User: How can a nanobody grip a site that mixes greasy helical side chains, charged groups and exposed loop backbone? The target is a GST C-terminal domain-containing protein from Cyanophyceae.

Target sequence: MLPSDAKDLAIVGMVELATNELLPATVPLSPVMLGLSAGDPEKIEQALQKISIVLKFFESLLDERPFFGSENITLAEPLAGTVLPWLPRGGVSLSGYPKLNAWCDRIQARPSWQATEATPEIMEAFKSSPMIARMAAAQNS

Starting nanobody: EVQLVESGGGLVQAGGSLRLSCVASGIGANVNRMAWYRQPPGNERDWVATIGDELLVYADSVKGRFTVSRDNAKNTLYLQMNSLEPEDTATYYCWDYRNKIWGQGTLVTVSS

In silico complex, binder last:
Amino acid sequence: MLPSDAKDLAIVGMVELATNELLPATVPLSPVMLGLSAGDPEKIEQALQKISIVLKFFESLLDERPFFGSENITLAEPLAGTVLPWLPRGGVSLSGYPKLNAWCDRIQARPSWQATEATPEIMEAFKSSPMIARMAAAQNS
Amino acid sequence: EVQLVESGGGLVQAGGSLRLSCVASGIGANVNRMAWYRQPPGNERDWVATIGDELLVYADSVKGRFTVSRDNAKNTLYLQMNSLEPEDTATYYCWDYRNKIWGQGTLVTVSS
Repeated sequence: MLPSDAKDLAIVGMVELATNELLPATVPLSPVMLGLSAGDPEKIEQALQKISIVLKFFESLLDERPFFGSENITLAEPLAGTVLPWLPRGGVSLSGYPKLNAWCDRIQARPSWQATEATPEIMEAFKSSPMIARMAAAQNS
Repeated sequence: EVQLVESGGGLVQAGGSLRLSCVASGIGANVNRMAWYRQPPGNERDWVATIGDELLVYADSVKGRFTVSRDNAKNTLYLQMNSLEPEDTATYYCWDYRNKIWGQGTLVTVSS
């Protein structure tokens, strides 16, 4: 669903843009977030700066309503839901962003979210995957 | 210029605990984006943990035994080391990602 108000519709669009900024910033951190290796110190520094900037921006997009730009679920929720609720599992705390943290709690409490959530067994299989090996190898330059 | 000074190292029996400190000083010093590393005798420097504004992660070898914290008012980074093992014997260094500097190191020796 999309909000009808132009300002609120723009908020949903900004969530998409912020998600597209955040996701690539986590790539250099993936080996570190998974506890696999030290990572490239310069790429780590750049990623930490970017993540801080983007998380602050997400926080600024939440007002008193429970969702981005709406009292109800919009397209912003599944978009941001691909990355934000997973960050704490990789060691990225959202405690400094109280509105965003509460938003993540609301998303994770939904039955639809819980039905699609990766189990510990799936996460272990993913950690063993060729994709993770490829990401870890890119870290070694 | 920023400087890092580690302290708190010493001799401890296996199973024991130590708390290391890393004090950042100088104009613009902070401990916002830091790491702990260690260098076992005769070996290369190994990553221990990384802490940023939002990030806190540990190497698998120390998870559950080591805890990183900080006191921003004192520009001090801490490493609480519990359940120490002889293989934890090393010189421990803090690293500042922003300024790209190391401290001088503090030696931890864990006897069996």

Model: Burying nonpolar surface costs nearby polar groups their water, so they need new partners. All structures and binding changes here are computed, with nothing measured in the lab. Numbering is sequential along each chain, without an antibody scheme.

User: Binder Leu55, in CDR2, rests against target Leu48 and Gly91. Is L55E a predicted gain, loss or wash?

Model: A large loss, with no reliable pose. A carboxylate probably sits poorly in this nonpolar spot.

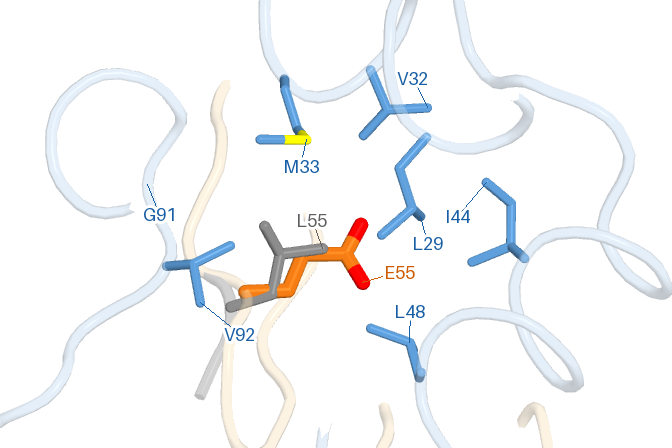
L55E overlaid on the baseline pose near target Leu48 and Gly91, with the old side chain gray, the new orange and target residues blue. Dashes in these pictures mark polar contacts in a single prediction; only those that persist from model to model count as bonds in the text.

User: Binder Arg33, in CDR1, salt-bridges target Glu45 and touches Leu48. Binder Tyr97, in CDR3, lies against target Pro41, Ile44 and Glu45. Does R33N/Y97F improve predicted affinity?

Model: No, it is far poorer, and placement becomes uncertain. Removing either the charge or the hydroxyl could be responsible.

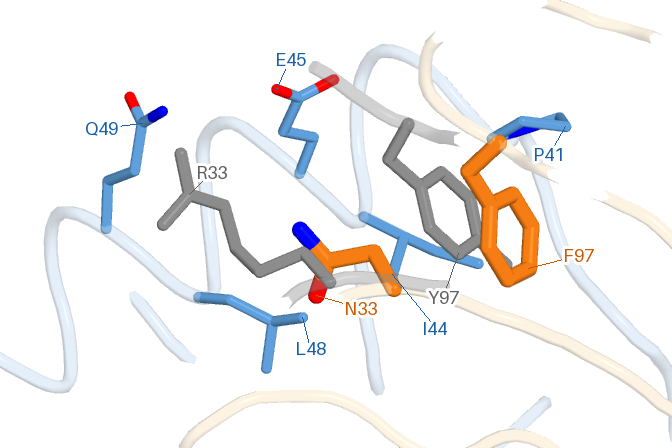
R33N/Y97F near target Pro41, Ile44, Glu45 and Leu48.

User: Evaluate L55T/K100R, which replaces that same leucine and the CDR3 lysine that salt-bridges target Glu42.

Model: Predicted affinity drops sharply, leaving no dependable pose. Arginine keeps the charge, so the shorter, more polar threonine is my suspect, though untested alone.

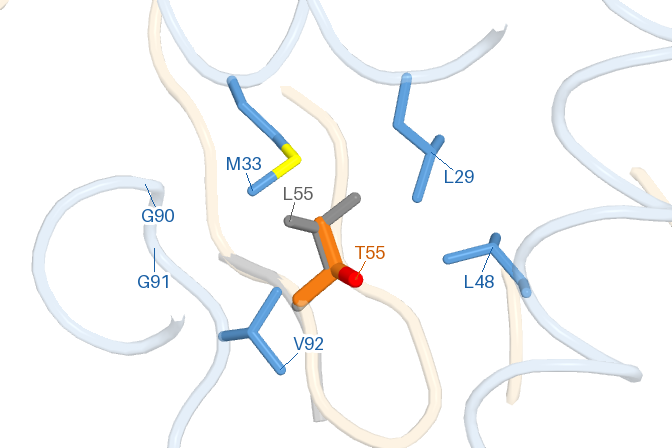
L55T overlaid near target Leu48 and Gly91.

User: In CDR2, Leu56 makes a backbone hydrogen bond with target Gly91, and Val57 touches target Val32. Quick check on L56Q/V57S?

Model: A large predicted loss, with no clear docking. Serine may give up nonpolar contact, but glutamine could also contribute.

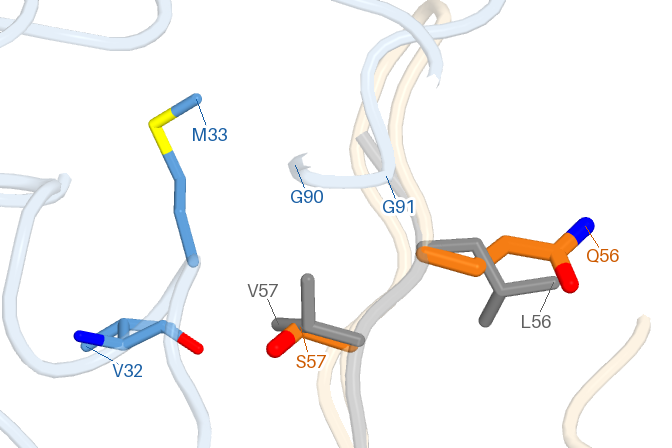
L56Q/V57S overlaid near target Val32 and Gly91.

User: Does L56F/Y97F beat the baseline? It changes the binder residues at target Gly91 and the Pro41 helix.

Model: No, predicted affinity is poorer. The pose shifts: Phe56 touches target Ser93 and bonds to its backbone, while Phe97 keeps only target Glu45. New contacts, such as binder Tyr37 on target Pro41, apparently fail to compensate.

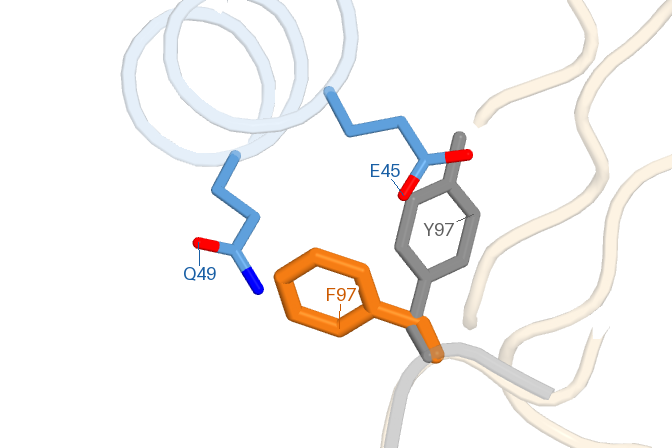
Y97F near target Glu45 and Gln49, with the old binder overlaid on the new pose.

User: Evaluate L55R/Y58E. Binder Leu55 meets target Leu48, while binder Tyr58 only grazes target Gly35.

Model: Predicted affinity falls steeply, and no pose is trustworthy. Position 55 may dislike either charge, although Glu58 clouds that inference.

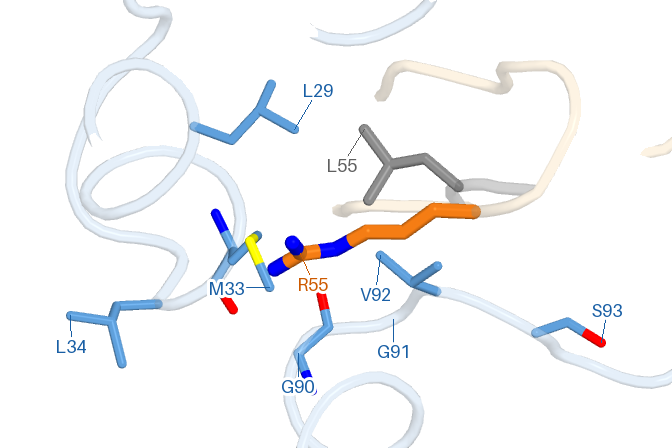
L55R overlaid near target Gly91 and Val92.

User: Binder Glu54, in CDR2, hydrogen-bonds to target Ser52 and Tyr97, touches target Leu55, and pairs backbones with target Ser93. With Arg33's salt bridge also replaced, is R33Y/E54W a gain, loss or wash?

Model: A large predicted loss, without a settled pose. Both charged anchors become bulky rings, and either change might be enough.

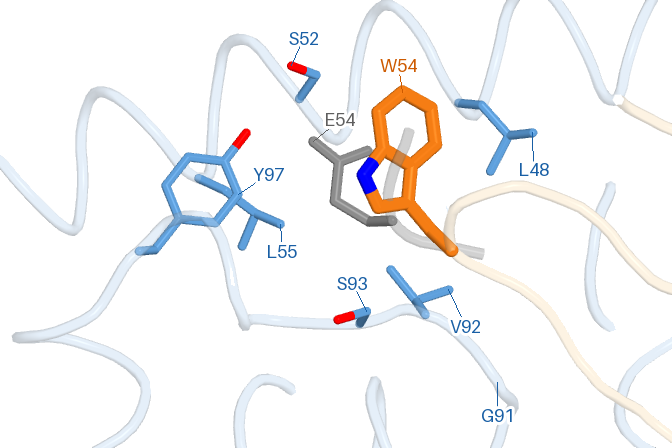
E54W near target Ser52, Leu55, Ser93 and Tyr97.

User: Does E54I alone, replacing that hydrogen-bonding glutamate, improve affinity?

Model: No, it is predicted to be far poorer, with uncertain docking. Isoleucine cannot accept those side-chain hydrogen bonds, which this baseline probably needs.

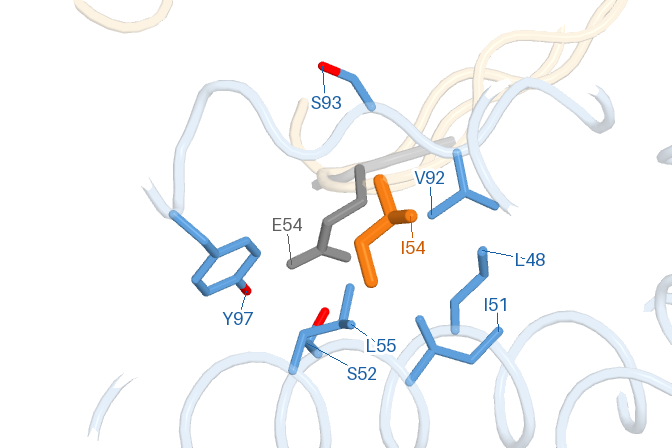
E54I overlaid near target Ser52, Ser93 and Tyr97.

User: Evaluate Y97F alone, at the binder ring lying on target Pro41, Ile44 and Glu45.

Model: Predicted affinity decreases greatly, and no firm pose emerges. The hydroxyl seems to matter, but the contacts don't show why. The loss was milder alongside L56F, where the pose shifted.

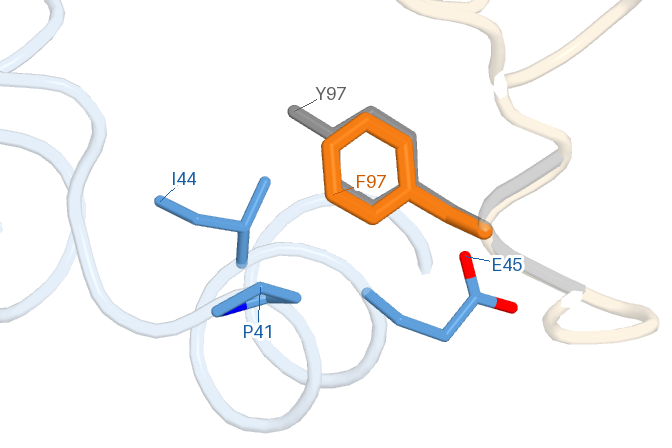
Y97F overlaid near target Pro41, Ile44 and Glu45.

User: And Y97L, against that same helix: gain, loss or wash?

Model: A large predicted loss, again without reliable placement. Since phenylalanine also loses, hydrophobicity alone seems insufficient here.

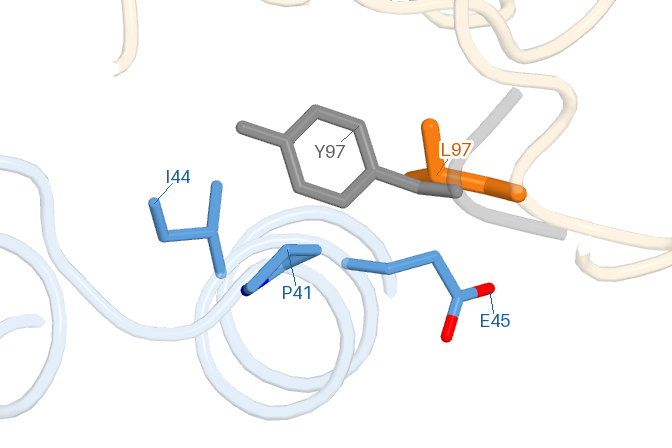
Y97L near target Pro41, Ile44 and Glu45.

User: Binder Val57 touches target Val32, and binder Lys100 pairs with target Glu42. Does V57I/K100Y improve affinity?

Model: No, the prediction is far poorer and the pose unresolved. Losing the salt bridge or crowding position 57 could explain it.

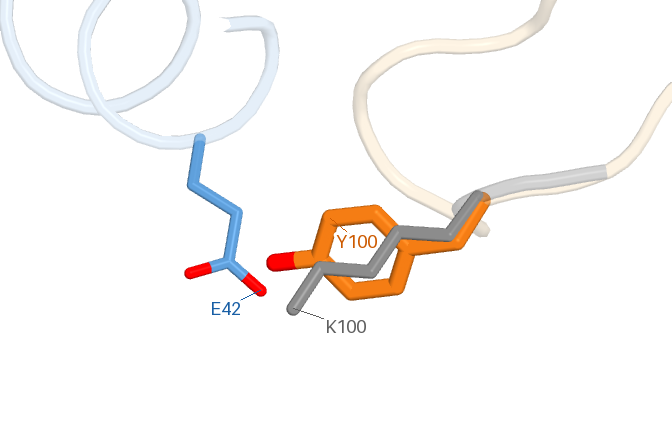
K100Y overlaid near target Glu42.

User: Evaluate R33Y/V57I, at the binder's contacts with target Glu45 and Val32.

Model: Predicted affinity plunges, with no credible pose. Every variant replacing Arg33 or Val57 has lost heavily, but always with a second edit.

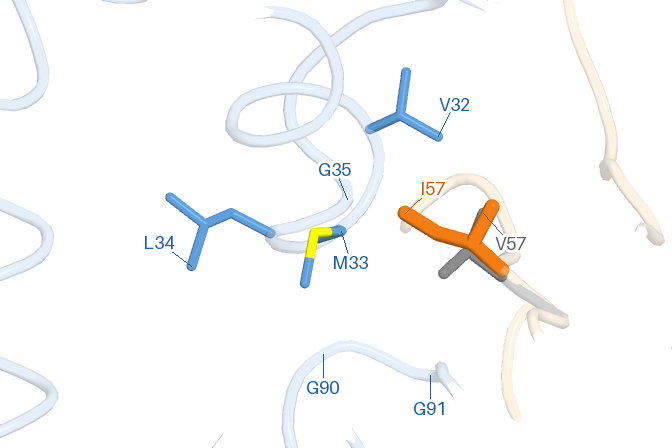
V57I overlaid near target Val32 and Met33.

User: In CDR2, Gly52 just brushes target Leu48, and Asp53 brushes target Ser52. Quick check on G52F/D53G?

Model: A predicted gain, and the new baseline. Phe52 covers target Pro41, Ile44, Glu45 and Leu48, while Gly53 makes no lasting contact. Binder Arg33 loses its packing on that helix, and binder Trp47 leaves target Val32. Binder Asp60 gains a salt bridge to target Lys127, though near the like-charged Glu124. The ring plausibly fills unused space, but glycine may help the loop adjust.

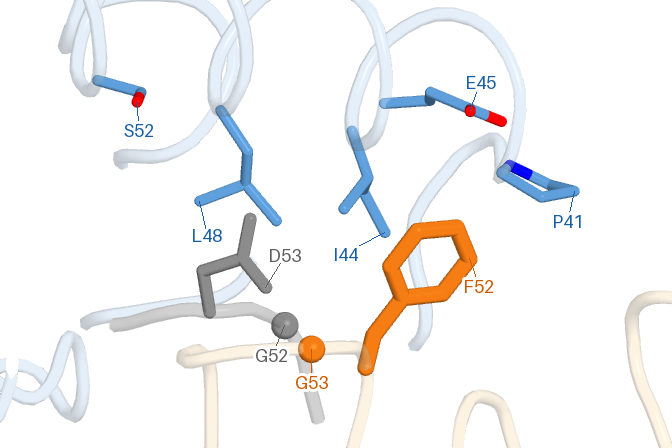
G52F/D53G near target Pro41, Ile44, Glu45, Leu48 and Ser52.

User: Binder Leu55 now leans on target Leu48, and binder Ala59 skims target Gly35. Does L55M/A59Y improve on this baseline?

Model: No, predicted affinity is poorer. Met55 reaches target Ile44, Leu48 and Val92, while Tyr59 still only skims Gly35. The contacts don't explain the loss, and a wider reach need not mean a better fit.

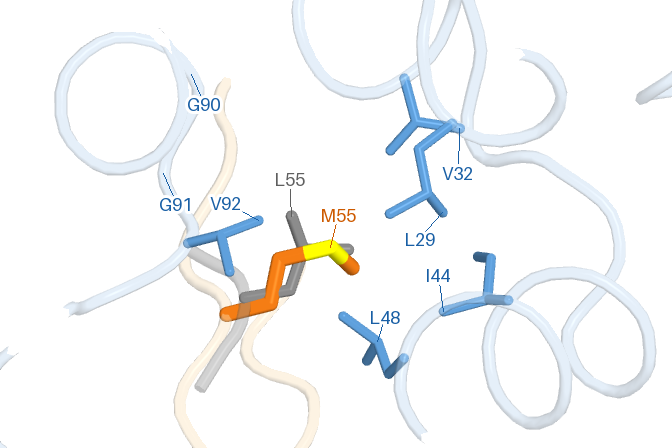
L55M near target Ile44, Leu48 and Val92.

User: Evaluate E54P. In this baseline, binder Glu54 retains just its backbone bond with target Ser93.

Model: Predicted affinity increases, so E54P is carried forward. Pro54 keeps that bond and adds contact with target Leu48. Proline may also stiffen the loop. Unlike when isoleucine was tried, the glutamate's side-chain bonds are already gone, so replacing it probably costs little.

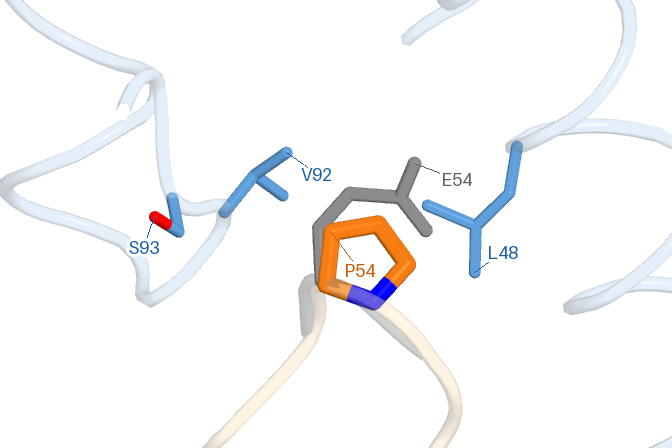
E54P near target Leu48, Val92 and Ser93.

User: Binder Leu56 bonds to target Gly91, and binder Tyr58 grazes target Gly35. Is L56M/Y58W a gain, loss or wash?

Model: A predicted wash, so the baseline stays. Met56 keeps the backbone bond and Trp58 remains marginal, suggesting neither side chain does much. Binder Lys63 loses a hydrogen bond to target Leu34's backbone.

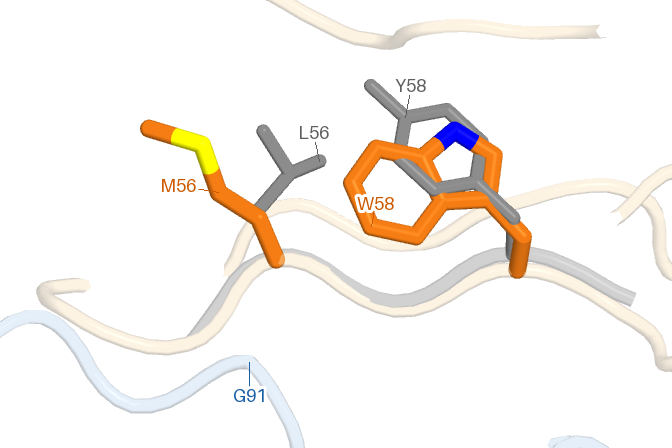
L56M/Y58W near target Gly91.

User: Does Y58Q, at that same glancing contact with target Gly35, improve affinity?

Model: Yes, predicted affinity is better, and it joins the baseline. Gln58 itself hardly meets the target, but binder Asp60 now rests on target Gly35, and binder Lys63 bonds to target Met33's backbone. The benefit looks indirect, perhaps because the neighboring framework settles closer.

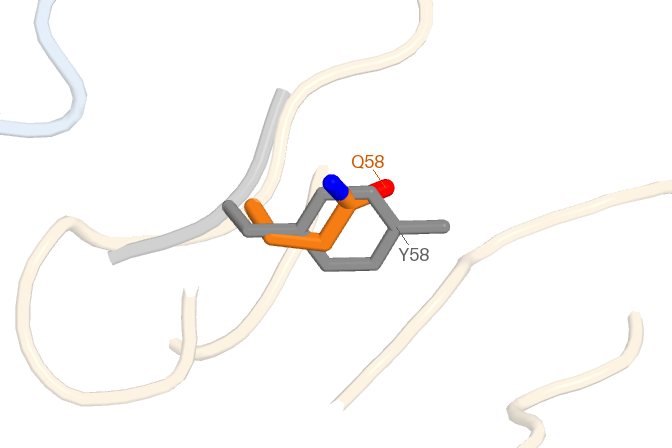
Y58Q, with no target residue close enough to draw.

User: Evaluate F52Y. Binder Phe52 currently covers target Pro41, Ile44 and Glu45.

Model: There is no discernible predicted effect, so Phe52 stays. Tyr52 keeps that packing and hydrogen-bonds to target Glu45 and Pro41's backbone. Those bonds may merely repay the cost of taking the hydroxyl out of water.

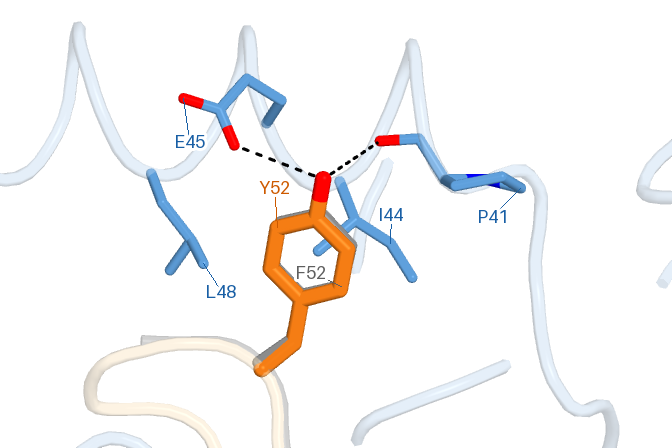
F52Y near target Pro41, Ile44, Glu45 and Leu48.

User: Which design is best overall?

Model: The one carrying G52F/D53G/E54P/Y58Q, predicted to bind far better than the start, with a confidently modelled interface.

Final sequence: EVQLVESGGGLVQAGGSLRLSCVASGIGANVNRMAWYRQPPGNERDWVATIFGPLLVQADSVKGRFTVSRDNAKNTLYLQMNSLEPEDTATYYCWDYRNKIWGQGTLVTVSS

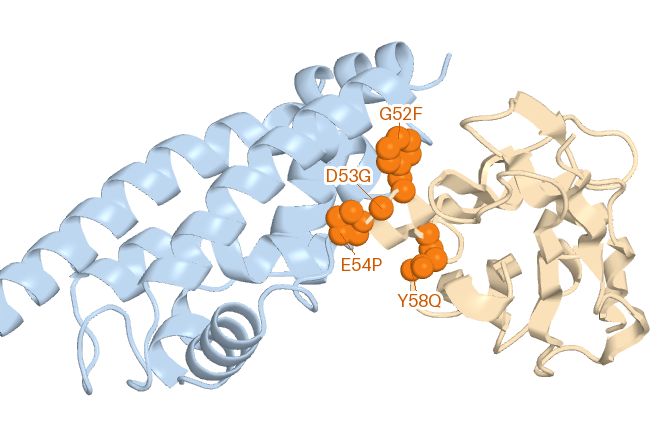
The final complex, with target pale blue, binder pale orange and changed side chains as orange spheres.

User: What does this target want from a binder?

Model: The predictions favor an aromatic ring at binder position 52, introduced together with Gly53, over target Pro41, Ile44 and Glu45. Binder Pro54 and Leu55 supply nonpolar contact with target Leu48, while the backbones of positions 54 and 56 bond to target Ser93 and Gly91. Binder Tyr97 meets target Pro41, and binder Arg33 offers a positive charge to target Glu45.

Along the other edge, binder Val57 touches target Val32, and framework Trp47 covers target Gly35, Ser37 and Ala38. Binder Asp60 pairs with target Lys127, and binder Lys63 bonds to target Met33's backbone. Glutamine is favored over tyrosine at 58.

The predictions argue against charge at 55, phenylalanine or leucine at 97, and replacing Glu54 while its side chain still holds hydrogen bonds. They also suggest leaving Arg33, Val57 and Lys100 alone, though that evidence comes only from paired edits.